Researcher: The target is the head completion nuclease from Caudoviricetes, the tailed phages.
Target sequence: MAKRFNSGVFVPTNPSKYKGTSNPKYRSAWELTFCQVCDKHPSIIEWAYEILTIPYQNPFTGLWHKYIPDFLVMYMDANGKKHCELVEIKPNSQAVSEAARSRADKEAVLINEAKWAAARVFCKQRGMKFRIMTEHDLYTTAKNNGKPKKPKAARKPRKR
Starting binder sequence: NKLKKFFKNFKKFLMKQIKQAGASKEYKELLKELIDVNFELAIILASDDYDEEELEELMRRRFRVFIKIIIYEDEDDDGGSRENFKDIIRDFL

This is the structural model for those sequences.
Amino acid sequence: MAKRFNSGVFVPTNPSKYKGTSNPKYRSAWELTFCQVCDKHPSIIEWAYEILTIPYQNPFTGLWHKYIPDFLVMYMDANGKKHCELVEIKPNSQAVSEAARSRADKEAVLINEAKWAAARVFCKQRGMKFRIMTEHDLYTTAKNNGKPKKPKAARKPRKR
Amino acid sequence: NKLKKFFKNFKKFLMKQIKQAGASKEYKELLKELIDVNFELAIILASDDYDEEELEELMRRRFRVFIKIIIYEDEDDDGGSRENFKDIIRDFL
Repeated sequence: MAKRFNSGVFVPTNPSKYKGTSNPKYRSAWELTFCQVCDKHPSIIEWAYEILTIPYQNPFTGLWHKYIPDFLVMYMDANGKKHCELVEIKPNSQAVSEAARSRADKEAVLINEAKWAAARVFCKQRGMKFRIMTEHDLYTTAKNNGKPKKPKAARKPRKR
Repeated sequence: NKLKKFFKNFKKFLMKQIKQAGASKEYKELLKELIDVNFELAIILASDDYDEEELEELMRRRFRVFIKIIIYEDEDDDGGSRENFKDIIRDFL
């Protein structure tokens, strides 16, 4: 990569909205942008970084582990209705393992699926929404005539 | 074995929670399919002797089901709330 994006700690300028126990950490421009939106946008009522721990079972061992999603966000829609979303930020659609090559990468895919299944149940039980957000969700939706750009499967997965 | 028992119990638990939450029939069927494919994948990945082409086909099927779930969740958003959240991001950008 010709230019490396440095990690950092985000310091909220609207600290009354921020409900995390420590300042958010970002490791990409997308994570920094998400923090800036939560901090600045008037429709975001409250937000927090890594505030919830969700138990899940490893699908290979059956042992219990902890999943900590990236963000919890409460926002108000245009009709004045409040919404609460638990957000996992993935850098691109391939991070959800379309291109997993190794056995270990494929195992990581199933572990992620177990985490996200637990998060879906957690959110449904509490009237919340679980969202996996990629760079397409951050930058492309408005440009597609109001229609989200659908991720495409790799046409030729890697072979071993 | 232990893995088959885990997936059977996990599937039963998840489907009960989704039914109690009032999920649509279509959404429940998509989630059931993802669990079933993930079960088949977990069995194969735990094996020392597996067919690589079968594994790759199951991975492709898993991805197709996963994407259908994401699209369904995006389109079945409560009162358009997913579009409102994306509008918030769009306004910032």
The structures here are computed, and so is every verdict on binding, which reflects how a structure prediction model rated the interface; nothing is measured. Round one is a single mutation in the binder's helix 1, Phe7 to Trp. Phe7 rests against the target's Pro59. What happens?

Modeller: The mutant is predicted to bind better, so Trp7 enters the working design. Trp7 still covers Pro59 and adds a side-chain hydrogen bond to that residue's backbone. The likely gain is that Trp offers a broad aromatic face plus a polar N-H, which Phe lacks.

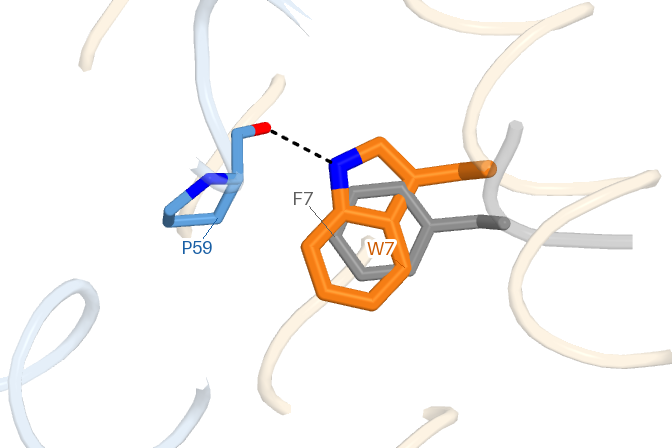
Phe7 to Trp beside the target's Pro59, with the old side chain in gray, the new one in orange and target residues in blue. Each close-up shows one of several predicted models, with close polar atoms joined by dashes; the description keeps to bonds found in a majority of the models.

Researcher: Next, Leu93 to Gln, at the binder's C-terminal end. Leu93 sits against the target's Leu138.

Modeller: It scores level with the working design, which stays unchanged. Gln93 finds no lasting contact on the target. Losing one greasy contact at the chain's end appears to cost little in the model.

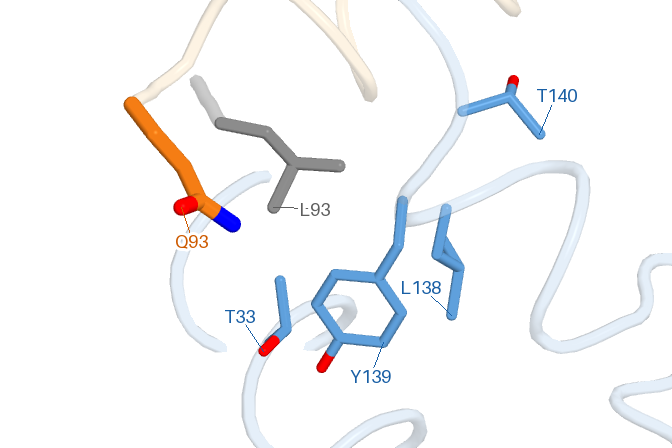
Leu93 to Gln, with the target's Thr33, Leu138, Tyr139 and Thr140.

Researcher: Three mutations together now: Ala21 to Gln in helix 1, Leu41 to Met in helix 2 and Leu55 to His in helix 3. On the target, Ala21 touches Lys124, Leu41 touches Leu110 and Leu55 touches Lys106.

Modeller: The modelled interaction gets weaker, and none of the three is kept. Gln21 reaches Gln125 as well as Lys124, while Met41 and His55 hold their old neighbours. Elsewhere, Ser47's backbone hydrogen bond to the target's Arg103 disappears. Swapping greasy Leu55 for a more polar His may hurt, but the round can't say which mutation is responsible.

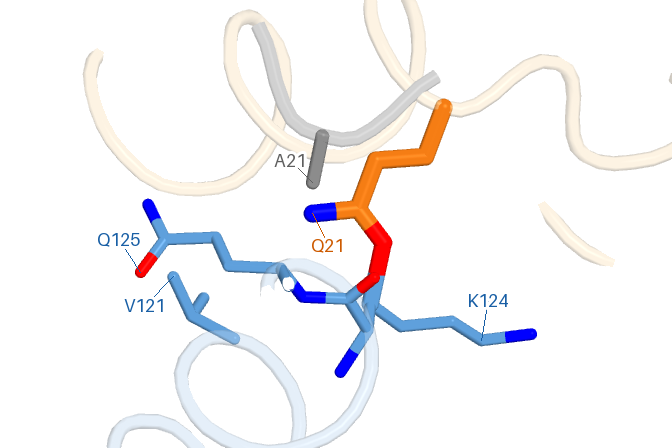
Ala21 to Gln, with the target's Val121, Lys124 and Gln125.

Researcher: What about the acids of helix 3: Glu56 to Arg, Glu73 to Arg and Asp74 to Glu? Their salt bridges go to the target's Lys106, Arg120 and Arg131, respectively.

Modeller: This one scores far below the working design, and all three are dropped. The model no longer places the binder with confidence, so there are no new contacts to read. A probable cause is charge: two of the mutations set Arg where the target is already positive, whereas Asp74 to Glu keeps its sign.

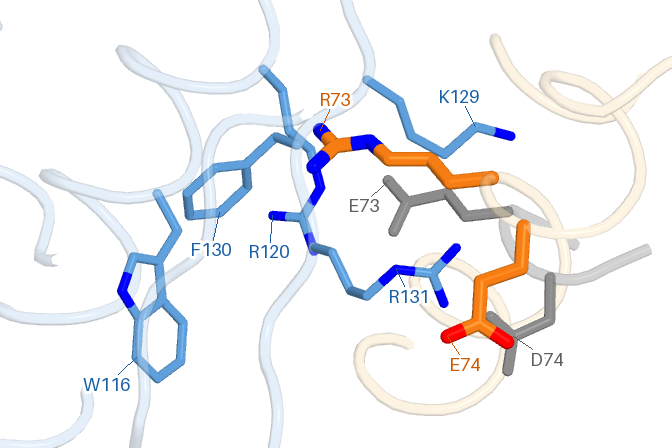
Glu73 to Arg and Asp74 to Glu, laid onto the earlier design's pose near the target's Trp116, Arg120, Lys129, Phe130 and Arg131.

Researcher: Then a pair: Leu31 to Met in helix 2, and Ser81 to Ala in the loop before helix 4. Leu31 only grazes the target's Arg120, and Ser81 only grazes Asp77.

Modeller: Together they are predicted to bind better, and both join the working design. Met31 still just brushes Arg120, but Ala81 now nestles against the target's His83. A small nonpolar side chain may suit that spot better than Ser, though the pair was never split.

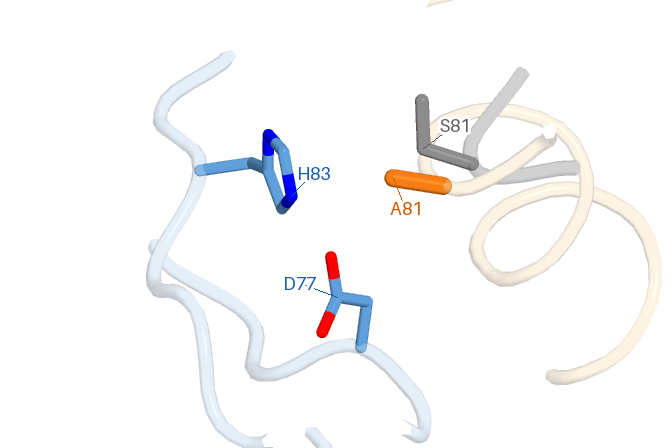
Ser81 to Ala, with the target's Asp77 and His83.

Researcher: Glu73 comes up again, this time to Met, along with Asp91 to Glu in helix 4. Glu73 pairs with the target's Arg120; Asp91 lies at the edge of His41.

Modeller: The predicted loss is large, and the working design stands. Again the binder has no reliable placement. Met73 cannot form a salt bridge with Arg120, which is the likeliest problem, since Asp91 to Glu preserves the charge.

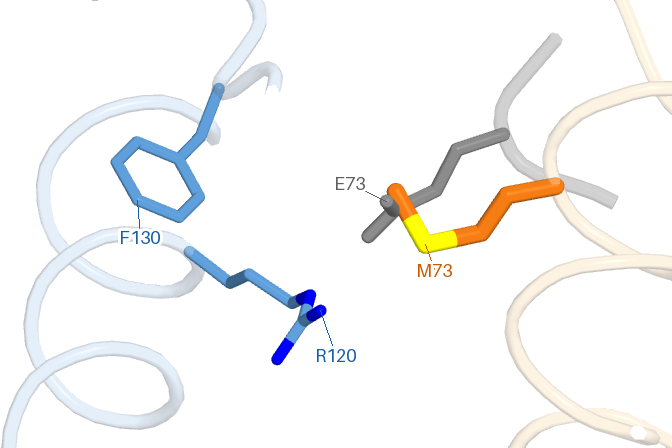
Glu73 to Met, with the target's Arg120 and Phe130.

Researcher: Now Trp7 to Leu, with Asp76 to Leu in the loop after helix 3. Trp7 covers the target's Pro59 and hydrogen-bonds to its backbone, while Asp76 is on the fringe of Lys124 and Lys129.

Modeller: The modelled interaction gets much weaker, so both are rejected. Leu7 hardly meets Pro59 and has no polar group to replace the lost hydrogen bond. Leu76 touches nothing steadily, and an acid near two lysines is gone. Either change could contribute.

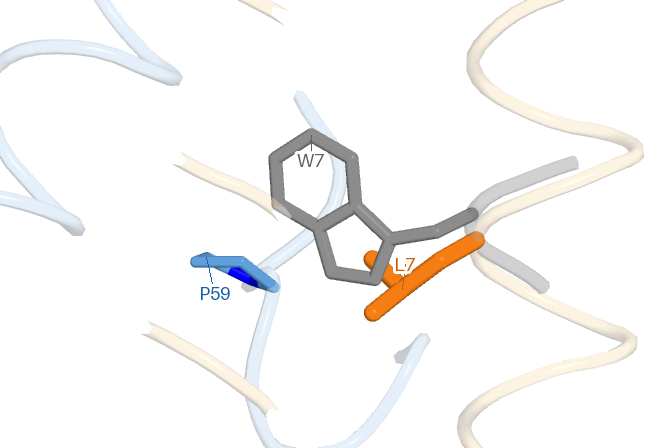
Trp7 to Leu beside the target's Pro59.

Researcher: Ala42 to Val is a lone mutation in helix 2, where Ala42 lies against the target's Phe60.

Modeller: No real change is predicted, and Ala42 stays. Val42 touches Pro59 as well as Phe60, but Met59 of the binder loses its contact with the target's Val109. The extra bulk seems to bring no net benefit.

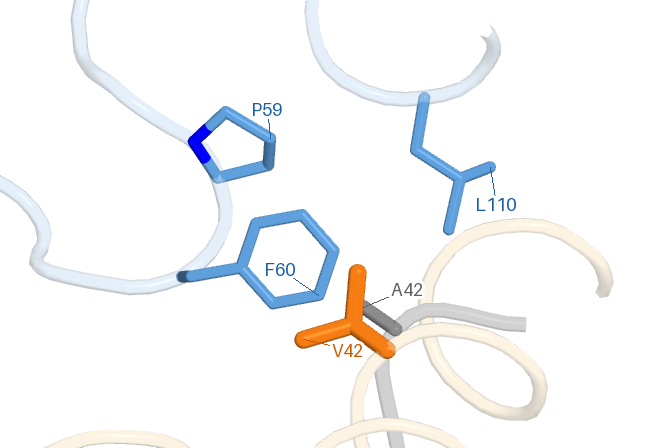
Ala42 to Val, with the target's Pro59, Phe60 and Leu110.

Researcher: Another trio: Phe66 to Asn and Glu73 to Val in helix 3, and Asp76 to Gln in the loop after it. Phe66 sits against the target's Trp116 and Ile132, Glu73 pairs with Arg120, and Asp76 skirts Lys124 and Lys129.

Modeller: It scores far below the working design, which is left as it was. The pose is lost here too. Asn is a poor match for a greasy patch, and Val73 gives up the charge facing Arg120; the two effects can't be separated.

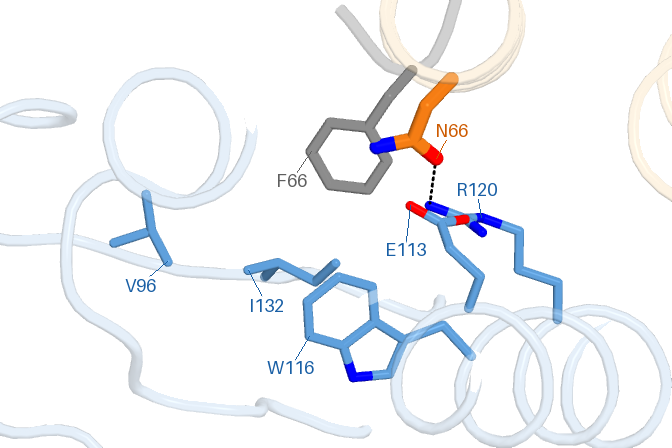
Phe66 to Asn, with the target's Val96, Glu113, Trp116, Arg120 and Ile132.

Researcher: Asn84 to Ser and Ile89 to Val, then. Asn84, in the loop before helix 4, touches the target's Asp77. Ile89, in that helix, touches Phe34, Val37, Met133 and Leu138.

Modeller: The pair is predicted to bind about as well as before, so neither is adopted. Ser84 keeps Asp77, but the smaller Val89 holds only Met133. Those lost contacts would suggest a penalty, and the model doesn't explain why none appears.

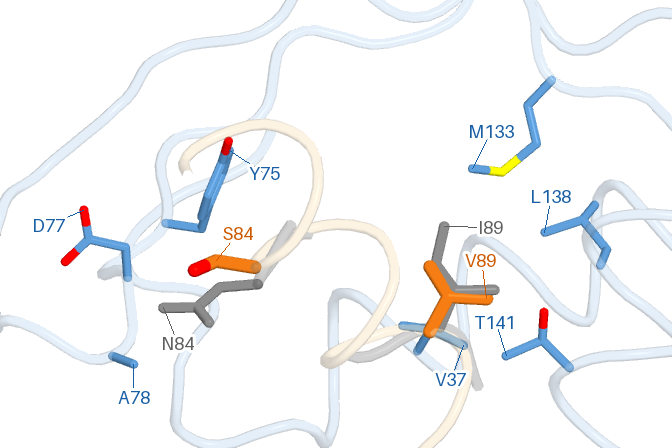
Asn84 to Ser and Ile89 to Val, with the target's Val37, Tyr75, Asp77, Ala78, Met133, Leu138 and Thr141.

Researcher: And Asn84 to Thr alone, starting from the same contact with Asp77?

Modeller: Its score is essentially unchanged, and Asn84 remains. Thr84 adds the target's Tyr75 to Asp77, while the binder's Phe85 lets go of Val73. The position seems tolerant of small polar side chains.

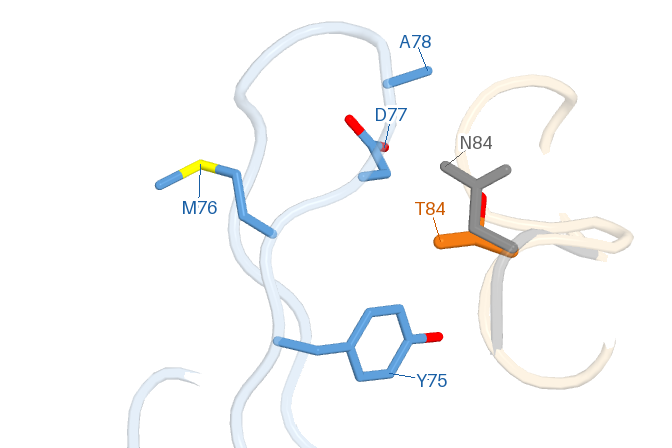
Asn84 to Thr, with the target's Tyr75, Met76, Asp77 and Ala78.

Researcher: Next come Phe6 to Tyr in helix 1 and Ile69 to Glu in helix 3. Phe6 touches the target's Gln57, Pro59 and Gly62; Ile69 barely meets Arg120.

Modeller: Binding is predicted to be far worse, and both are discarded. Glu69 does form a salt bridge with Arg120, but Glu73 loses its own. Tyr6 keeps only Gln57, and Trp7's hydrogen bond to Pro59 vanishes. Perhaps the new acid merely competes for an arginine already paired.

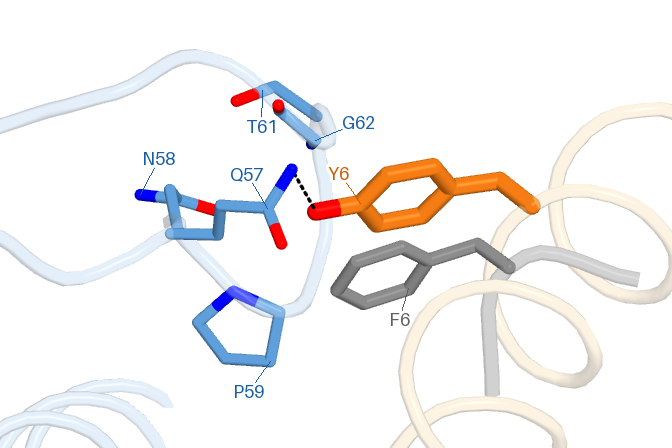
Phe6 to Tyr, with the target's Gln57, Asn58, Pro59, Thr61 and Gly62.

Researcher: Leu45 to Arg is a single mutation in helix 2. Leu45's side chain lies among the target's Phe60, Lys106, Glu107 and Leu110, and its backbone hydrogen-bonds to Arg103.

Modeller: The modelled interaction collapses, so Leu45 stays. No trustworthy pose remains. With nothing else altered, the loss belongs to this mutation: Arg probably swaps a greasy contact for a positive charge close to Arg103 and Lys106.

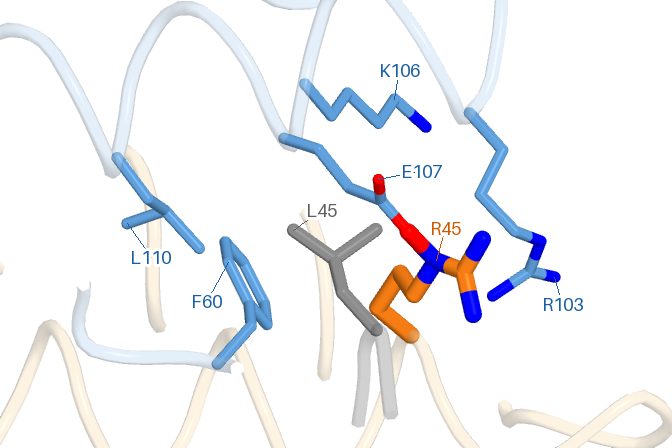
Leu45 to Arg, with the target's Phe60, Arg103, Lys106, Glu107 and Leu110.

Researcher: Consider Tyr27 to Gln in helix 2 with Arg82 to Ser in the loop before helix 4. Tyr27 just reaches the target's Arg120. Arg82 lies on Lys129, with its charge close to that of Arg131.

Modeller: The two versions score about equally, and the working design is kept. Gln27 hydrogen-bonds to Lys124 and Ser82 to Arg131. Easing the like-charge clash might have been expected to help, but the contacts don't show why it doesn't.

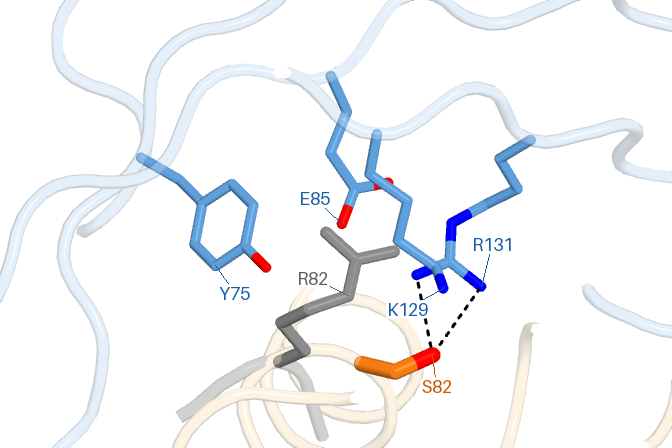
Arg82 to Ser, with the target's Tyr75, Glu85, Lys129 and Arg131.

Researcher: Leu14 to Phe in helix 1, paired with Lys86 to Thr in helix 4. Leu14 makes slight contact with the target's Ala117 and Val121, and Lys86 is marginally near Arg131.

Modeller: This pair scores above the working design, and both mutations are carried forward. Phe14 settles firmly against Ala117 and Val121, and Thr86 hydrogen-bonds to Arg131. More greasy surface and one less positive charge near an arginine both make sense, but their shares are unknown.

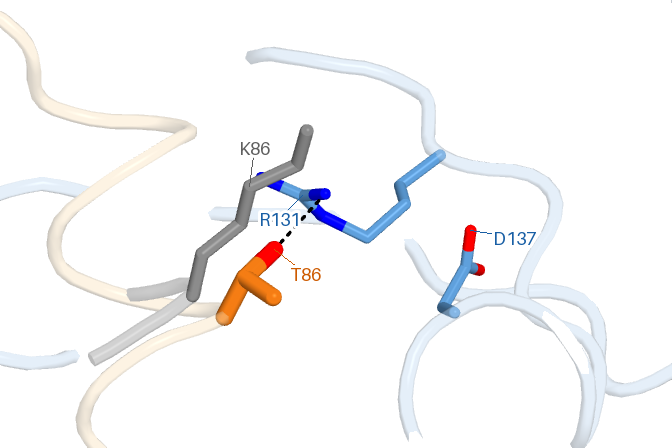
Lys86 to Thr, with the target's Arg131 and Asp137.

Researcher: Now Asn38 to His in helix 2, Asp74 to Glu in helix 3 and Phe85 to Val in helix 4. Asn38 hardly meets the target's Leu110 and Glu113, and Asp74 has no steady partner. Phe85 touches Phe34, Ile44, Val73, Tyr75, Glu85, Val87, Arg131 and Met133.

Modeller: The trio is predicted to bind better, and all three are kept. His38 rests on Leu110 and hydrogen-bonds to Glu113, while Glu74 forms salt bridges with Arg131 and Arg155. Val85 gives up Ile44, Val87 and Arg131. The new polar and charged contacts may outweigh that, though no mutation was tested alone.

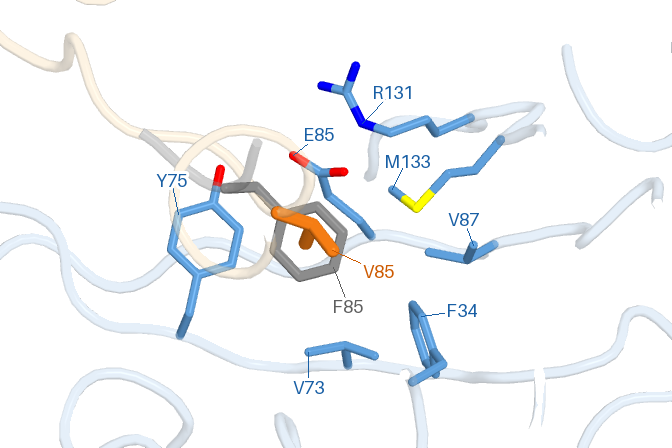
Phe85 to Val, with the target's Phe34, Val73, Tyr75, Glu85, Val87, Arg131 and Met133.

Researcher: So which design leads overall?

Modeller: This latest one, predicted to bind far better than the start. It carries Trp7, Phe14, Met31, His38, Glu74, Ala81, Val85 and Thr86.
Final binder sequence: NKLKKFWKNFKKFFMKQIKQAGASKEYKELMKELIDVHFELAIILASDDYDEEELEELMRRRFRVFIKIIIYEEEDDDGGARENVTDIIRDFL

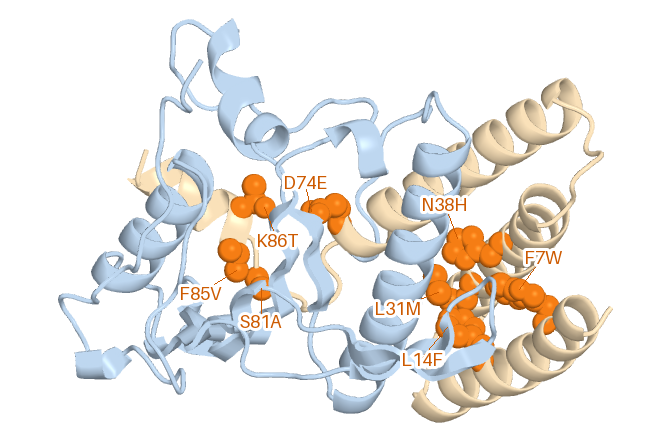
The whole final complex, target in pale blue and binder in pale orange, with side chains that differ from the start as orange spheres.

Researcher: What does this target want from a binder?

Modeller: The predictions favor an aromatic side chain at position 7, ideally Trp, against Pro59. They favor a greasy residue at 45, where Arg alone ruins the model. Phe66 belongs with Trp116 and Ile132, as far as one combined round can show, and Phe14 looks useful on Ala117 and Val121.

Helix 3 should present acids to the target's basic residues: Glu56 to Lys106, Glu73 to Arg120, and Glu74 to Arg131 and Arg155. Every round that replaces Glu73 is predicted to fare far worse, whether with Arg, Met or Val, though always alongside other mutations. Arg62 suits the opposite case, facing the target's Glu113.

In helix 4, Val85, Ile88 and Ile89 supply nonpolar contacts, and position 89 seems to accept Val. Positions 42, 84 and 93 tolerate the changes tried. What to avoid is positive charge beside Arg103, Lys106 or Arg120, polar side chains in the greasy patches, and a second acid at 69 competing for Arg120, with the caveat that only the Leu45 result comes from a mutation tested alone.